The target is a RING-type E3 ubiquitin transferase from Pentapetalae.

Target sequence: MAPLLSAAEQAEQLKQDGINYFQKNRFAAAIDAYTEAITLCPNVPIYWTNRALCHRKRDDWTRVEEDCRRAIQ

Starting antibody Fv, numbered sequentially along each chain: VH: QVQLQETGGGLVQPGGSMKISCVTSGFTSRNHDMSWVRQSPGKGLEWVAEILPKRYYYTTYYAPSVKGRFTVSRDDSQNMVYLQMNNLRAEDTGIYYCAQEVLSKPLFDYWGQGTTVTVSS VL: DIVLTQTPLTLPVSPGQRATISCRASQSLNFIDTTFINWYQQKPGQPPKLLVHAASKLASGVPARFSGSGSGTDFTLTIHPVEPEDFATYYCQQMWSDSDTFGGGTKLEIK

Backbone model:
């Protein structure tokens, strides 16, 4: 029943890892988690906006703008 | 059950180098963030360094007091976590524990017995 | 970095009594309805052992006489009744900032 996860389920688990790393101020790790979630499911806006928040914490405003733009597409 | 065992501590002169090791047991440690935590009479418990699992590219994080001098690494094929300590100072003296982190909580659920590092002339 | 201040440094109690240990954080530890305070017990010659996580949740196998509470900047570990095996040093820990930090410890001693 449980050992195989769909791409959507895997992406949601990666989002949760991203949230957990963000809470610990591990922003590089959070970015990696959200990036993998985006690779699996690129049309989920929250993955992009969560990654934008990570880039904002690192003062990378170019990537903040890029991810926010992709989230509204 | 997870078991962690540190080795490699000893006496070292200021400015010297030392590498300590943690043998991790079981397959599950490979998927966990692993940390080094040290303890001294003067500073108590102090988190030192963290290394993430392979899926997060073995990314490392360091306490400010050791950044630039210490390097954490892991070898999943040998179930080992390492801490390379360079340019050692007297304040680095203490018992060094490896600890396994549960990211979702977060917390350290398993700790080794510790290995003692003494930095003294 | 977040500083955790534990009081008292030493707490003499008799078996059967209540022990109350404080941990105060230099800034609020509440984030998205999650509190990142853990409590550890350490006996001489042993590594720390997890007792409480998320301020109030007991780790597996920890007796119900231990309890954690608090939010924001003020957190408490309570032991009631104190048993002979509880005489040890207790540490709070936060994992909210970019460096984990521990309190200075509270030594629970037999009165």
């Amino acid at each position: 029943m449980a050992p195989l996860l769909s791409a959507a389920e895997q992406a949601e688990q990666l989002k949760q890892d991203g949230i957990n790393y963000f809470q610990k101020n591990r922003f590089a790790a959070a970015i990696d988690a959200y990036t993998e979630a985006i690779t699996l499911c690129p049309n989920v806006p929250i993955y992009w906006t969560n990654r934008a928040l990570c880039h904002r914490k690192r003062d990378d405003w170019t990537r903040v703008e890029e991810d926010c733009r992709r989230a509204i597409q | 059950q997870v078991q962690l065992q540190e080795t490699g501590g000893g006496l070292v002169q200021p400015g010297g180098s030392m590498k300590i090791s943690c043998v991790t047991s079981g397959f599950t440690s490979r998927n966990h963030d692993m940390s080094w935590v040290r303890q001294s009479p003067g500073k108590g418990l102090e988190w030192v360094a963290e290394i993430l699992p392979k899926r997060y590219y073995y990314t490392t994080y360091y306490a400010p007091s050791v950044k630039g001098r210490f390097t954490v690494s892991r070898d999943d094929s040998q179930n080992m976590v390492y801490l390379q300590m360079n340019n050692l100072r007297a304040e680095d003296t203490g018992i060094y524990y490896c600890a396994q982190e549960v990211l979702s909580k977060p917390l350290f659920d398993y700790w080794g017995q510790g290995t003692t590092v003494t930095v003294s002339s | 970095d977040i500083v955790l201040t534990q009081t008292p440094l030493t707490l003499p109690v008799s078996p059967g009594q209540r022990a109350t240990i404080s941990c105060r954080a230099s800034q609020s530890l509440n984030f998205i309805d999650t509190t990142f305070i853990n409590w550890y017990q350490q006996k001489p010659g042993q590594p720390p052992k997890l007792l409480v996580h998320a301020a109030s949740k007991l780790a597996s196998g920890v007796p119900a006489r231990f309890s954690g509470s608090g939010s924001g900047t003020d957190f408490t570990l309570t032991i009631h009744p104190v048993e002979p095996e509880d005489f040890a040093t207790y540490y709070c820990q936060q994992m909210w900032s970019d460096s984990d930090t521990f309190g200075g410890g509270t030594k629970l001693e037999i009165k």

All structures and binding effects described here are predicted, and none has been measured.

The first mutant pairs heavy-chain S104Y with light-chain W96H, and it underperforms the starting design in silico. Heavy-chain Ser104, in CDR-H3, only grazes target Asn20, whereas tyrosine lies against target Gln13 and Gln16 and hydrogen-bonds to Gln13. The light-chain histidine loses tryptophan's faint contact with target Lys24. Added contacts evidently need not improve a design, and the start remains the current lead.

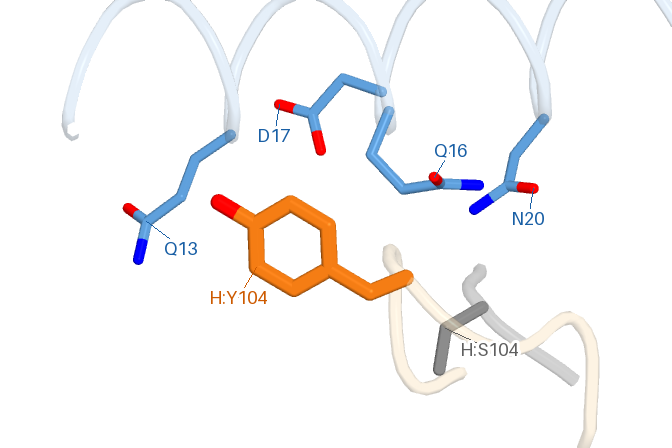
Heavy-chain S104Y near target Gln13, Gln16, Asp17 and Asn20, with the old side chain gray, the new one orange and target residues blue. Throughout, dashed lines are the polar contacts of just the one model drawn; the text counts only contacts that most of the models share.

Heavy-chain R55G and Y56W, both in CDR-H2, are predicted to weaken binding greatly. In the current lead, Arg55 forms a salt bridge with target Glu36, while its neighbor Tyr56 hydrogen-bonds to target Asp17 and rests on Tyr21 and Ala33. The mutant cannot be placed reliably on the target, perhaps because glycine removes the charge and tryptophan lacks the hydroxyl.

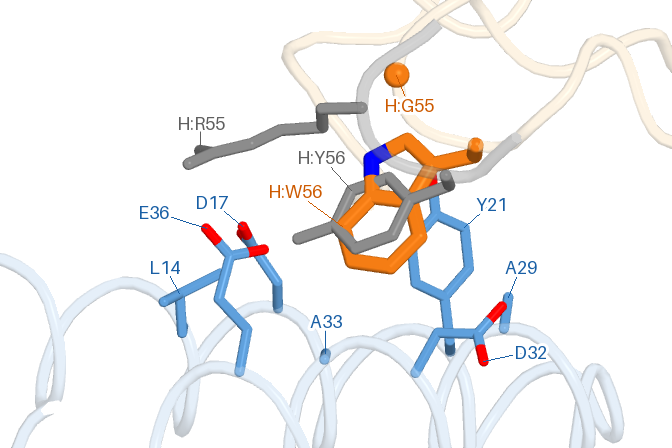
Heavy-chain Y56W and R55G with target Asp17, Tyr21, Ala33 and Glu36.

Combining heavy-chain E50Q with light-chain F36S and S97L is computed to be strongly unfavorable. Again no dependable complex emerges. Heavy-chain Glu50 pairs with target Lys24 and Arg26, which neutral glutamine cannot do ionically. Light-chain Phe36 also gives up the ring that covers target Gln23, and Ser97 of that chain, at the edge of the interface, becomes bulkier.

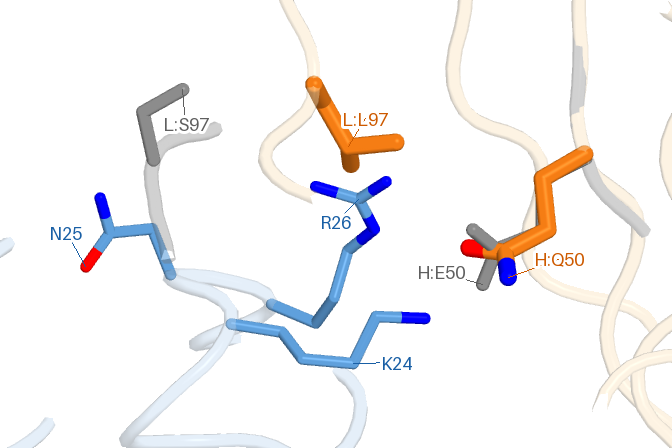
Light-chain S97L and heavy-chain E50Q, overlaid on the earlier pose, with target Lys24, Asn25 and Arg26.

With heavy-chain E50D, L52I and Y57I, the design underperforms by a wide margin in silico. The shorter aspartate keeps the salt bridge to target Arg26 but misses Lys24, suggesting that reach matters as well as charge. Heavy-chain Ile52 still sits on target Tyr21, but Ile57 retains little of tyrosine's contact with target Asp32.

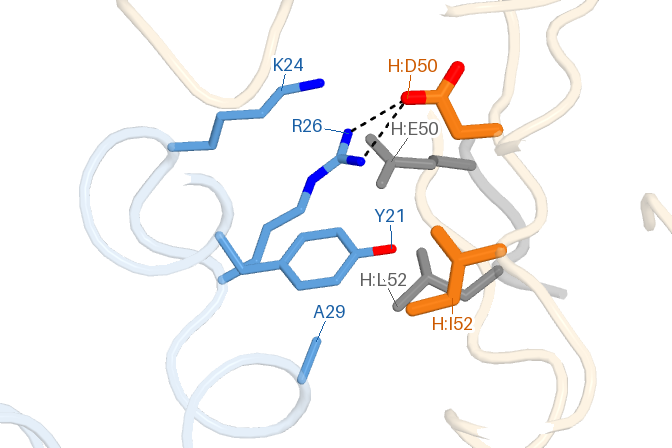
Heavy-chain E50D and L52I with target Tyr21, Lys24, Arg26 and Ala29.

Heavy-chain S104R together with light-chain D98S is predicted to weaken binding sharply. The arginine, like serine before it, scarcely meets target Asn20. Light-chain Ser98 keeps the backbone hydrogen bond to target Arg26, and light-chain Asp100 gains a salt bridge to target Lys24. The contacts do not explain the drop, though both swaps add net positive charge to a binder facing a basic patch.

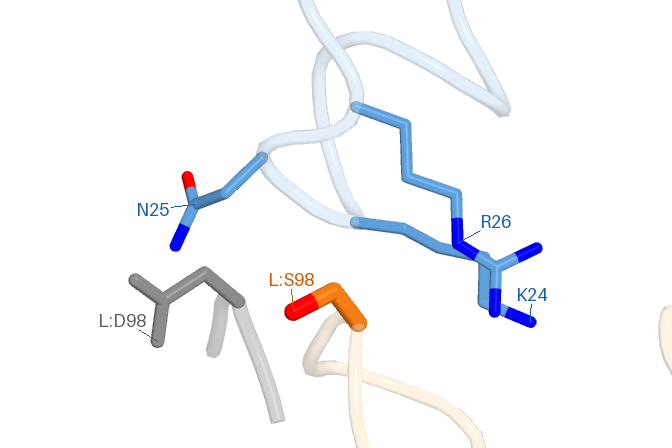
Light-chain D98S with target Lys24, Asn25 and Arg26.

A mutant carrying heavy-chain P53R and Y57H outperforms the current lead in silico. Arg53 only skims target Tyr21, as proline did, and His57 lies against target Asp32, as tyrosine did. Elsewhere, heavy-chain Pro106 settles onto target Lys24. A subtle adjustment of CDR-H2 may be responsible, but neither swap can be credited alone. Both carry forward in the new current lead.

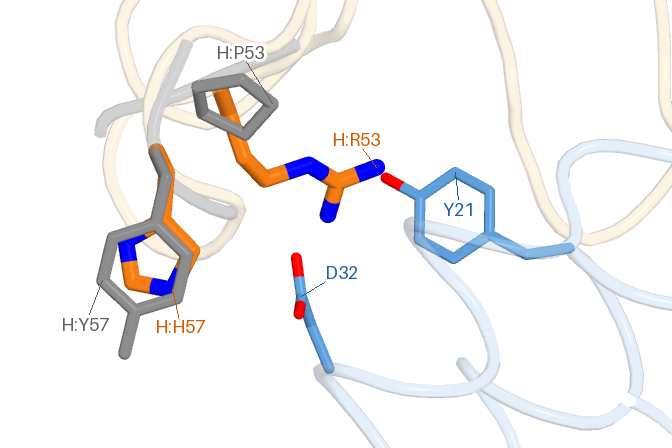
Heavy-chain Y57H and P53R with target Tyr21 and Asp32.

Light-chain F36L and S97A are computed to be roughly neutral. Leucine drops phenylalanine's contact with target Gln23. The backbone hydrogen bonds that light-chain Ser97 and Trp96 make in the current lead, to target Arg26 and Asn25 respectively, also disappear. These contacts therefore seem dispensable, but neither swap is kept.

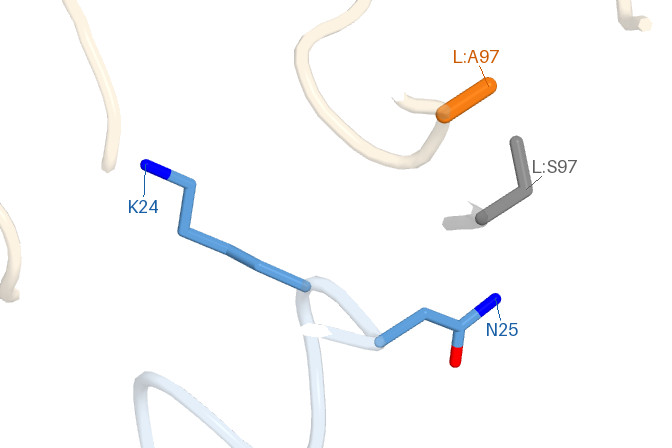
Light-chain S97A with target Lys24 and Asn25.

Heavy-chain R53Y, R55W and S104H together prove highly unfavorable in the computation. His104 gains hydrogen bonds around target Gln13, Asp17 and Asn20, but Tyr53 makes no lasting contact and Trp55 cannot form a salt bridge with target Glu36. Heavy-chain Tyr56 also leaves target Asp17, and heavy-chain Glu50 releases target Lys24. Gains at the rim apparently fail to repay losses at the center.

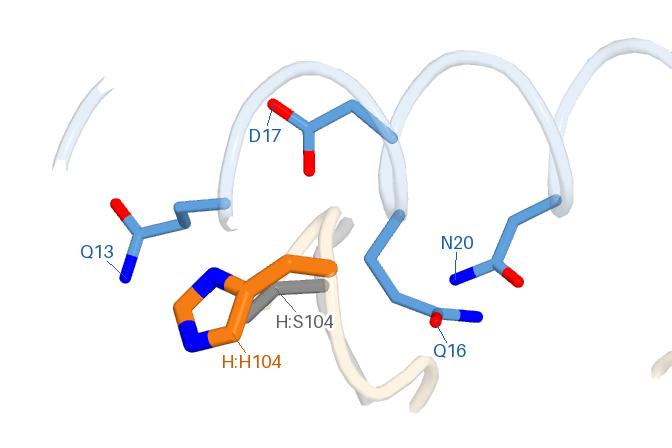
Heavy-chain S104H with target Gln13, Gln16, Asp17 and Asn20, the old binder overlaid on the new pose.

The next mutant, heavy-chain L103I with light-chain S97R and D98E, is predicted to weaken binding. Isoleucine covers target Asp17, Asn20 and Tyr21 as leucine did. Light-chain Glu98 keeps the backbone bond to target Arg26, while Arg97 shifts its own to target Lys24. The likelier cost lies elsewhere: heavy-chain Glu50 and Arg55 lose their salt bridges to target Lys24 and Glu36, although heavy-chain Arg53 gains one to target Asp17.

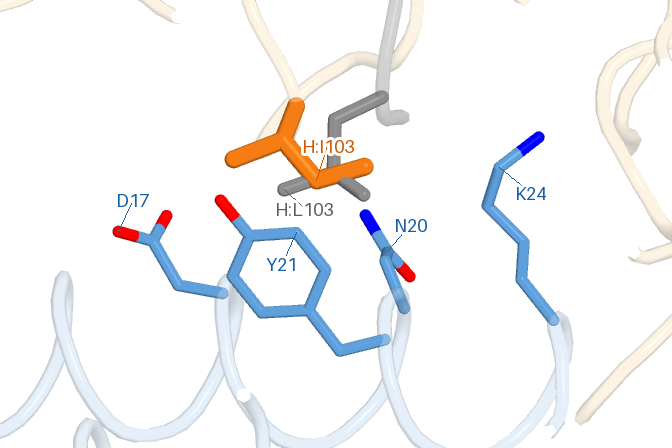
Heavy-chain L103I with target Asp17, Asn20, Tyr21 and Lys24.

Putting heavy-chain D33V and Y56G alongside light-chain F36L makes the design underperform severely in silico. No credible binding mode is found. Heavy-chain Asp33, in CDR-H1, hydrogen-bonds to target Tyr21, which valine's side chain cannot do, and glycine removes the ring resting on that same tyrosine. Since F36L was tolerated earlier, the heavy-chain swaps are the more plausible cause.

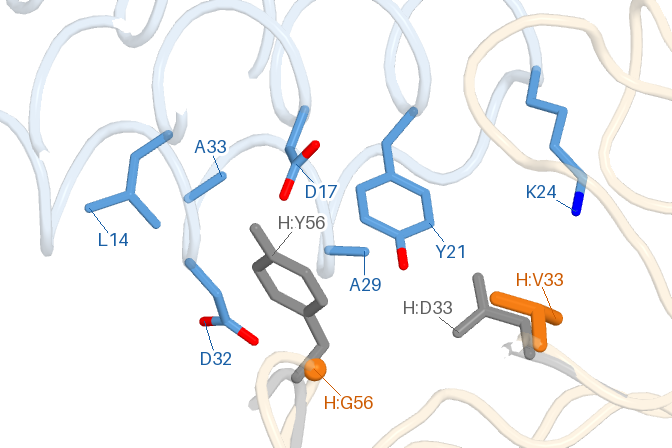
Heavy-chain Y56G and D33V, overlaid on the earlier pose, with target Asp17, Tyr21, Lys24 and Ala33.

Heavy-chain R55Y plus light-chain S97Y is computed to be unfavorable. The heavy-chain tyrosine preserves arginine's contact with target Leu14 but not its salt bridge to Glu36, so the charge may matter more than the packing. The light-chain tyrosine trades a backbone bond to target Arg26 for contact with Asn25. Heavy-chain His57 and Pro106 also slip away from the target.

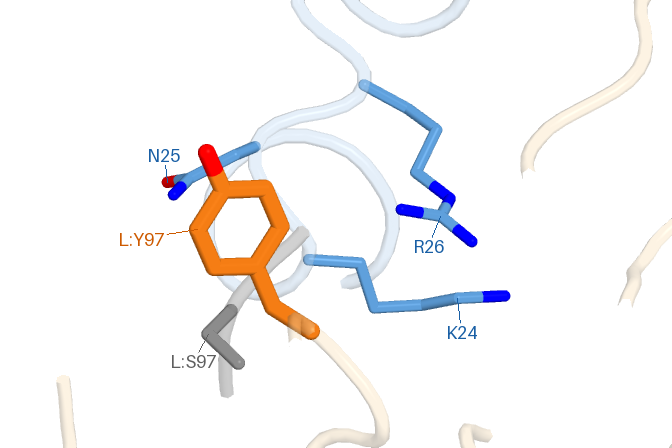
Light-chain S97Y with target Lys24, Asn25 and Arg26, the old binder overlaid on the new pose.

For heavy-chain Y56D and S104P with light-chain S99V, predicted binding is far weaker. The complex is too uncertain to read contacts from. Aspartate would put a negative charge where tyrosine meets target Asp17, probably causing repulsion, and proline may distort CDR-H3. Light-chain Ser99 had only a marginal contact with target Arg26 to lose.

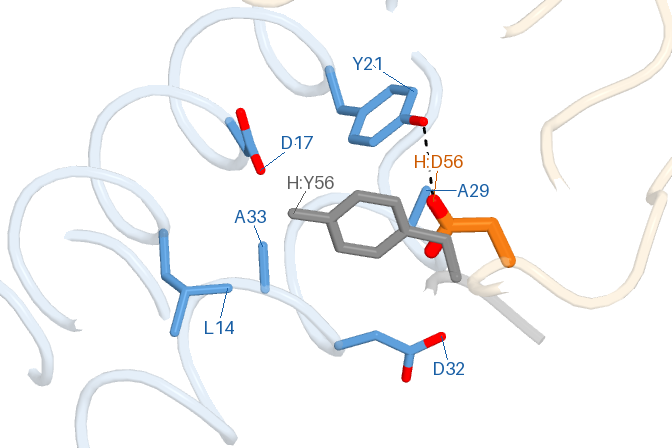
Heavy-chain Y56D with target Asp17, Tyr21, Asp32 and Ala33.

Heavy-chain D33E and light-chain S97T, both conservative swaps, underperform heavily in silico. Glutamate still hydrogen-bonds to target Tyr21 but no longer nestles against it, and threonine loses the backbone bond to target Arg26. Heavy-chain Glu50, Glu101 and Pro106 all lose their hold on target Lys24, which pairs with light-chain Asp100 instead. Even small changes in shape seem able to disturb this lysine's setting.

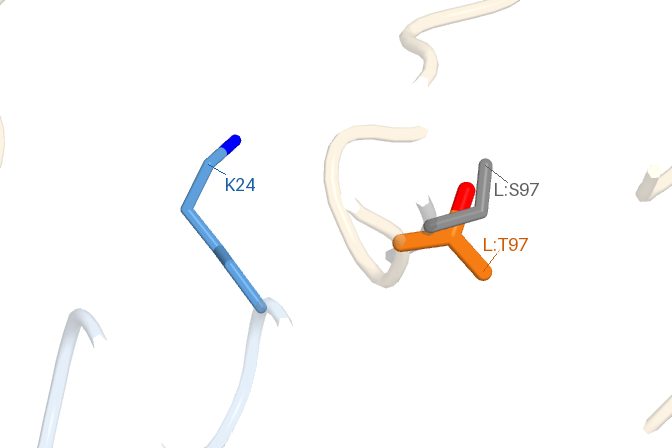
Light-chain S97T with target Lys24, the old binder overlaid on the new pose.

Heavy-chain E50A and R55Y with light-chain F36L are computed to be very unfavorable. Alanine forfeits the salt bridges to target Lys24 and Arg26, and tyrosine the one to Glu36, while leucine still meets target Gln23. Heavy-chain Glu101 picks up target Arg26, apparently too little to offset the charge pairs lost on both sides of the site.

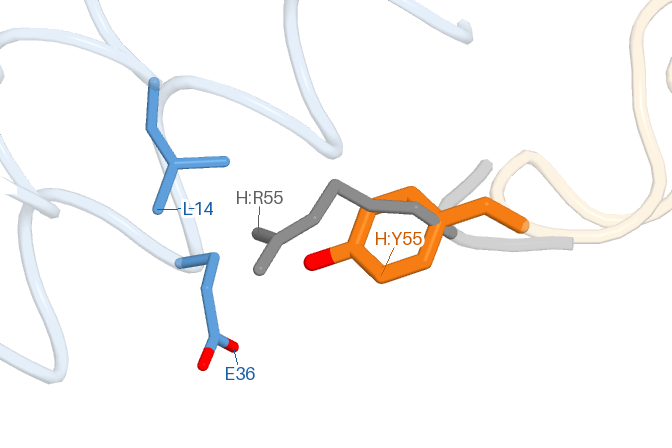
Heavy-chain R55Y with target Leu14 and Glu36.

Heavy-chain P106Q with light-chain F31W and F36L is predicted to strengthen binding. Glutamine keeps proline's contact with target Lys24, and its amide offers a polar partner for a new hydrogen bond to target Gln23. Light-chain Trp31, in CDR-L1, stays on target Gln23 and exchanges Phe22 for the hydrophobic Ile19, while light-chain Leu36 recedes from Gln23. Light-chain Asp98 replaces its backbone bond to target Arg26 with a salt bridge. The earlier neutral result involving F36L points toward the other swaps, though none is isolated. All three are kept.

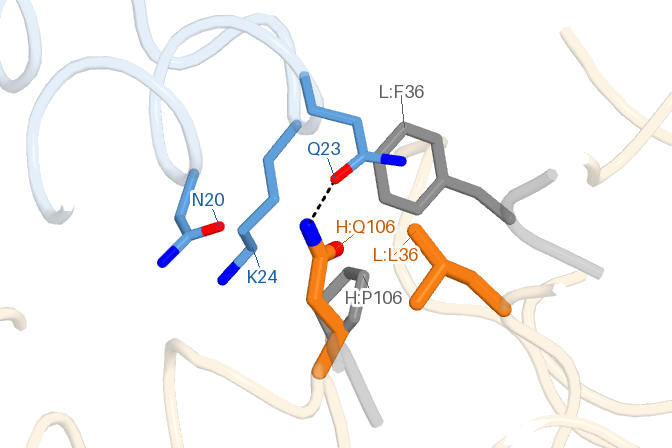
Heavy-chain P106Q and light-chain F36L with target Asn20, Gln23 and Lys24.

This mutant is the best design overall and outperforms the start in silico, with a confidently modelled interface. It carries heavy-chain P53R, Y57H and P106Q and light-chain F31W and F36L.

Final sequence: VH: QVQLQETGGGLVQPGGSMKISCVTSGFTSRNHDMSWVRQSPGKGLEWVAEILRKRYHYTTYYAPSVKGRFTVSRDDSQNMVYLQMNNLRAEDTGIYYCAQEVLSKQLFDYWGQGTTVTVSS VL: DIVLTQTPLTLPVSPGQRATISCRASQSLNWIDTTLINWYQQKPGQPPKLLVHAASKLASGVPARFSGSGSGTDFTLTIHPVEPEDFATYYCQQMWSDSDTFGGGTKLEIK

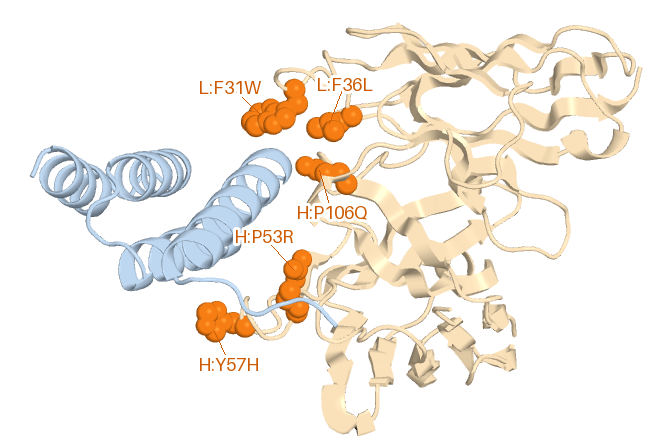
The final complex, with the target pale blue, the binder pale orange and side chains that differ from the start as orange spheres.

The predictions favor a binder that surrounds target Tyr21 and matches the charges on either side, though each preference is inferred from combined swaps. Around that tyrosine, they favor the short acid of heavy-chain Asp33, aliphatic side chains at heavy-chain 52 and 103, and heavy-chain Tyr56, which also hydrogen-bonds to target Asp17. The basic target residues Lys24 and Arg26 call for acids with enough reach, supplied by heavy-chain Glu50 and Glu101 and light-chain Asp98. Target Glu36 calls for the positive charge of heavy-chain Arg55.

At the edges, the favored design offers polar heavy-chain His57 and Gln106 as hydrogen-bond partners for target Asp32 and Gln23, and the large ring of light-chain Trp31 to target Ile19. Light-chain 36 tolerates leucine. The predictions argue against replacing heavy-chain Asp33, Arg55 or Tyr56, shortening or neutralizing heavy-chain Glu50, and enlarging heavy-chain or light-chain serines at 104 and 97, respectively, for extra contacts at the rim.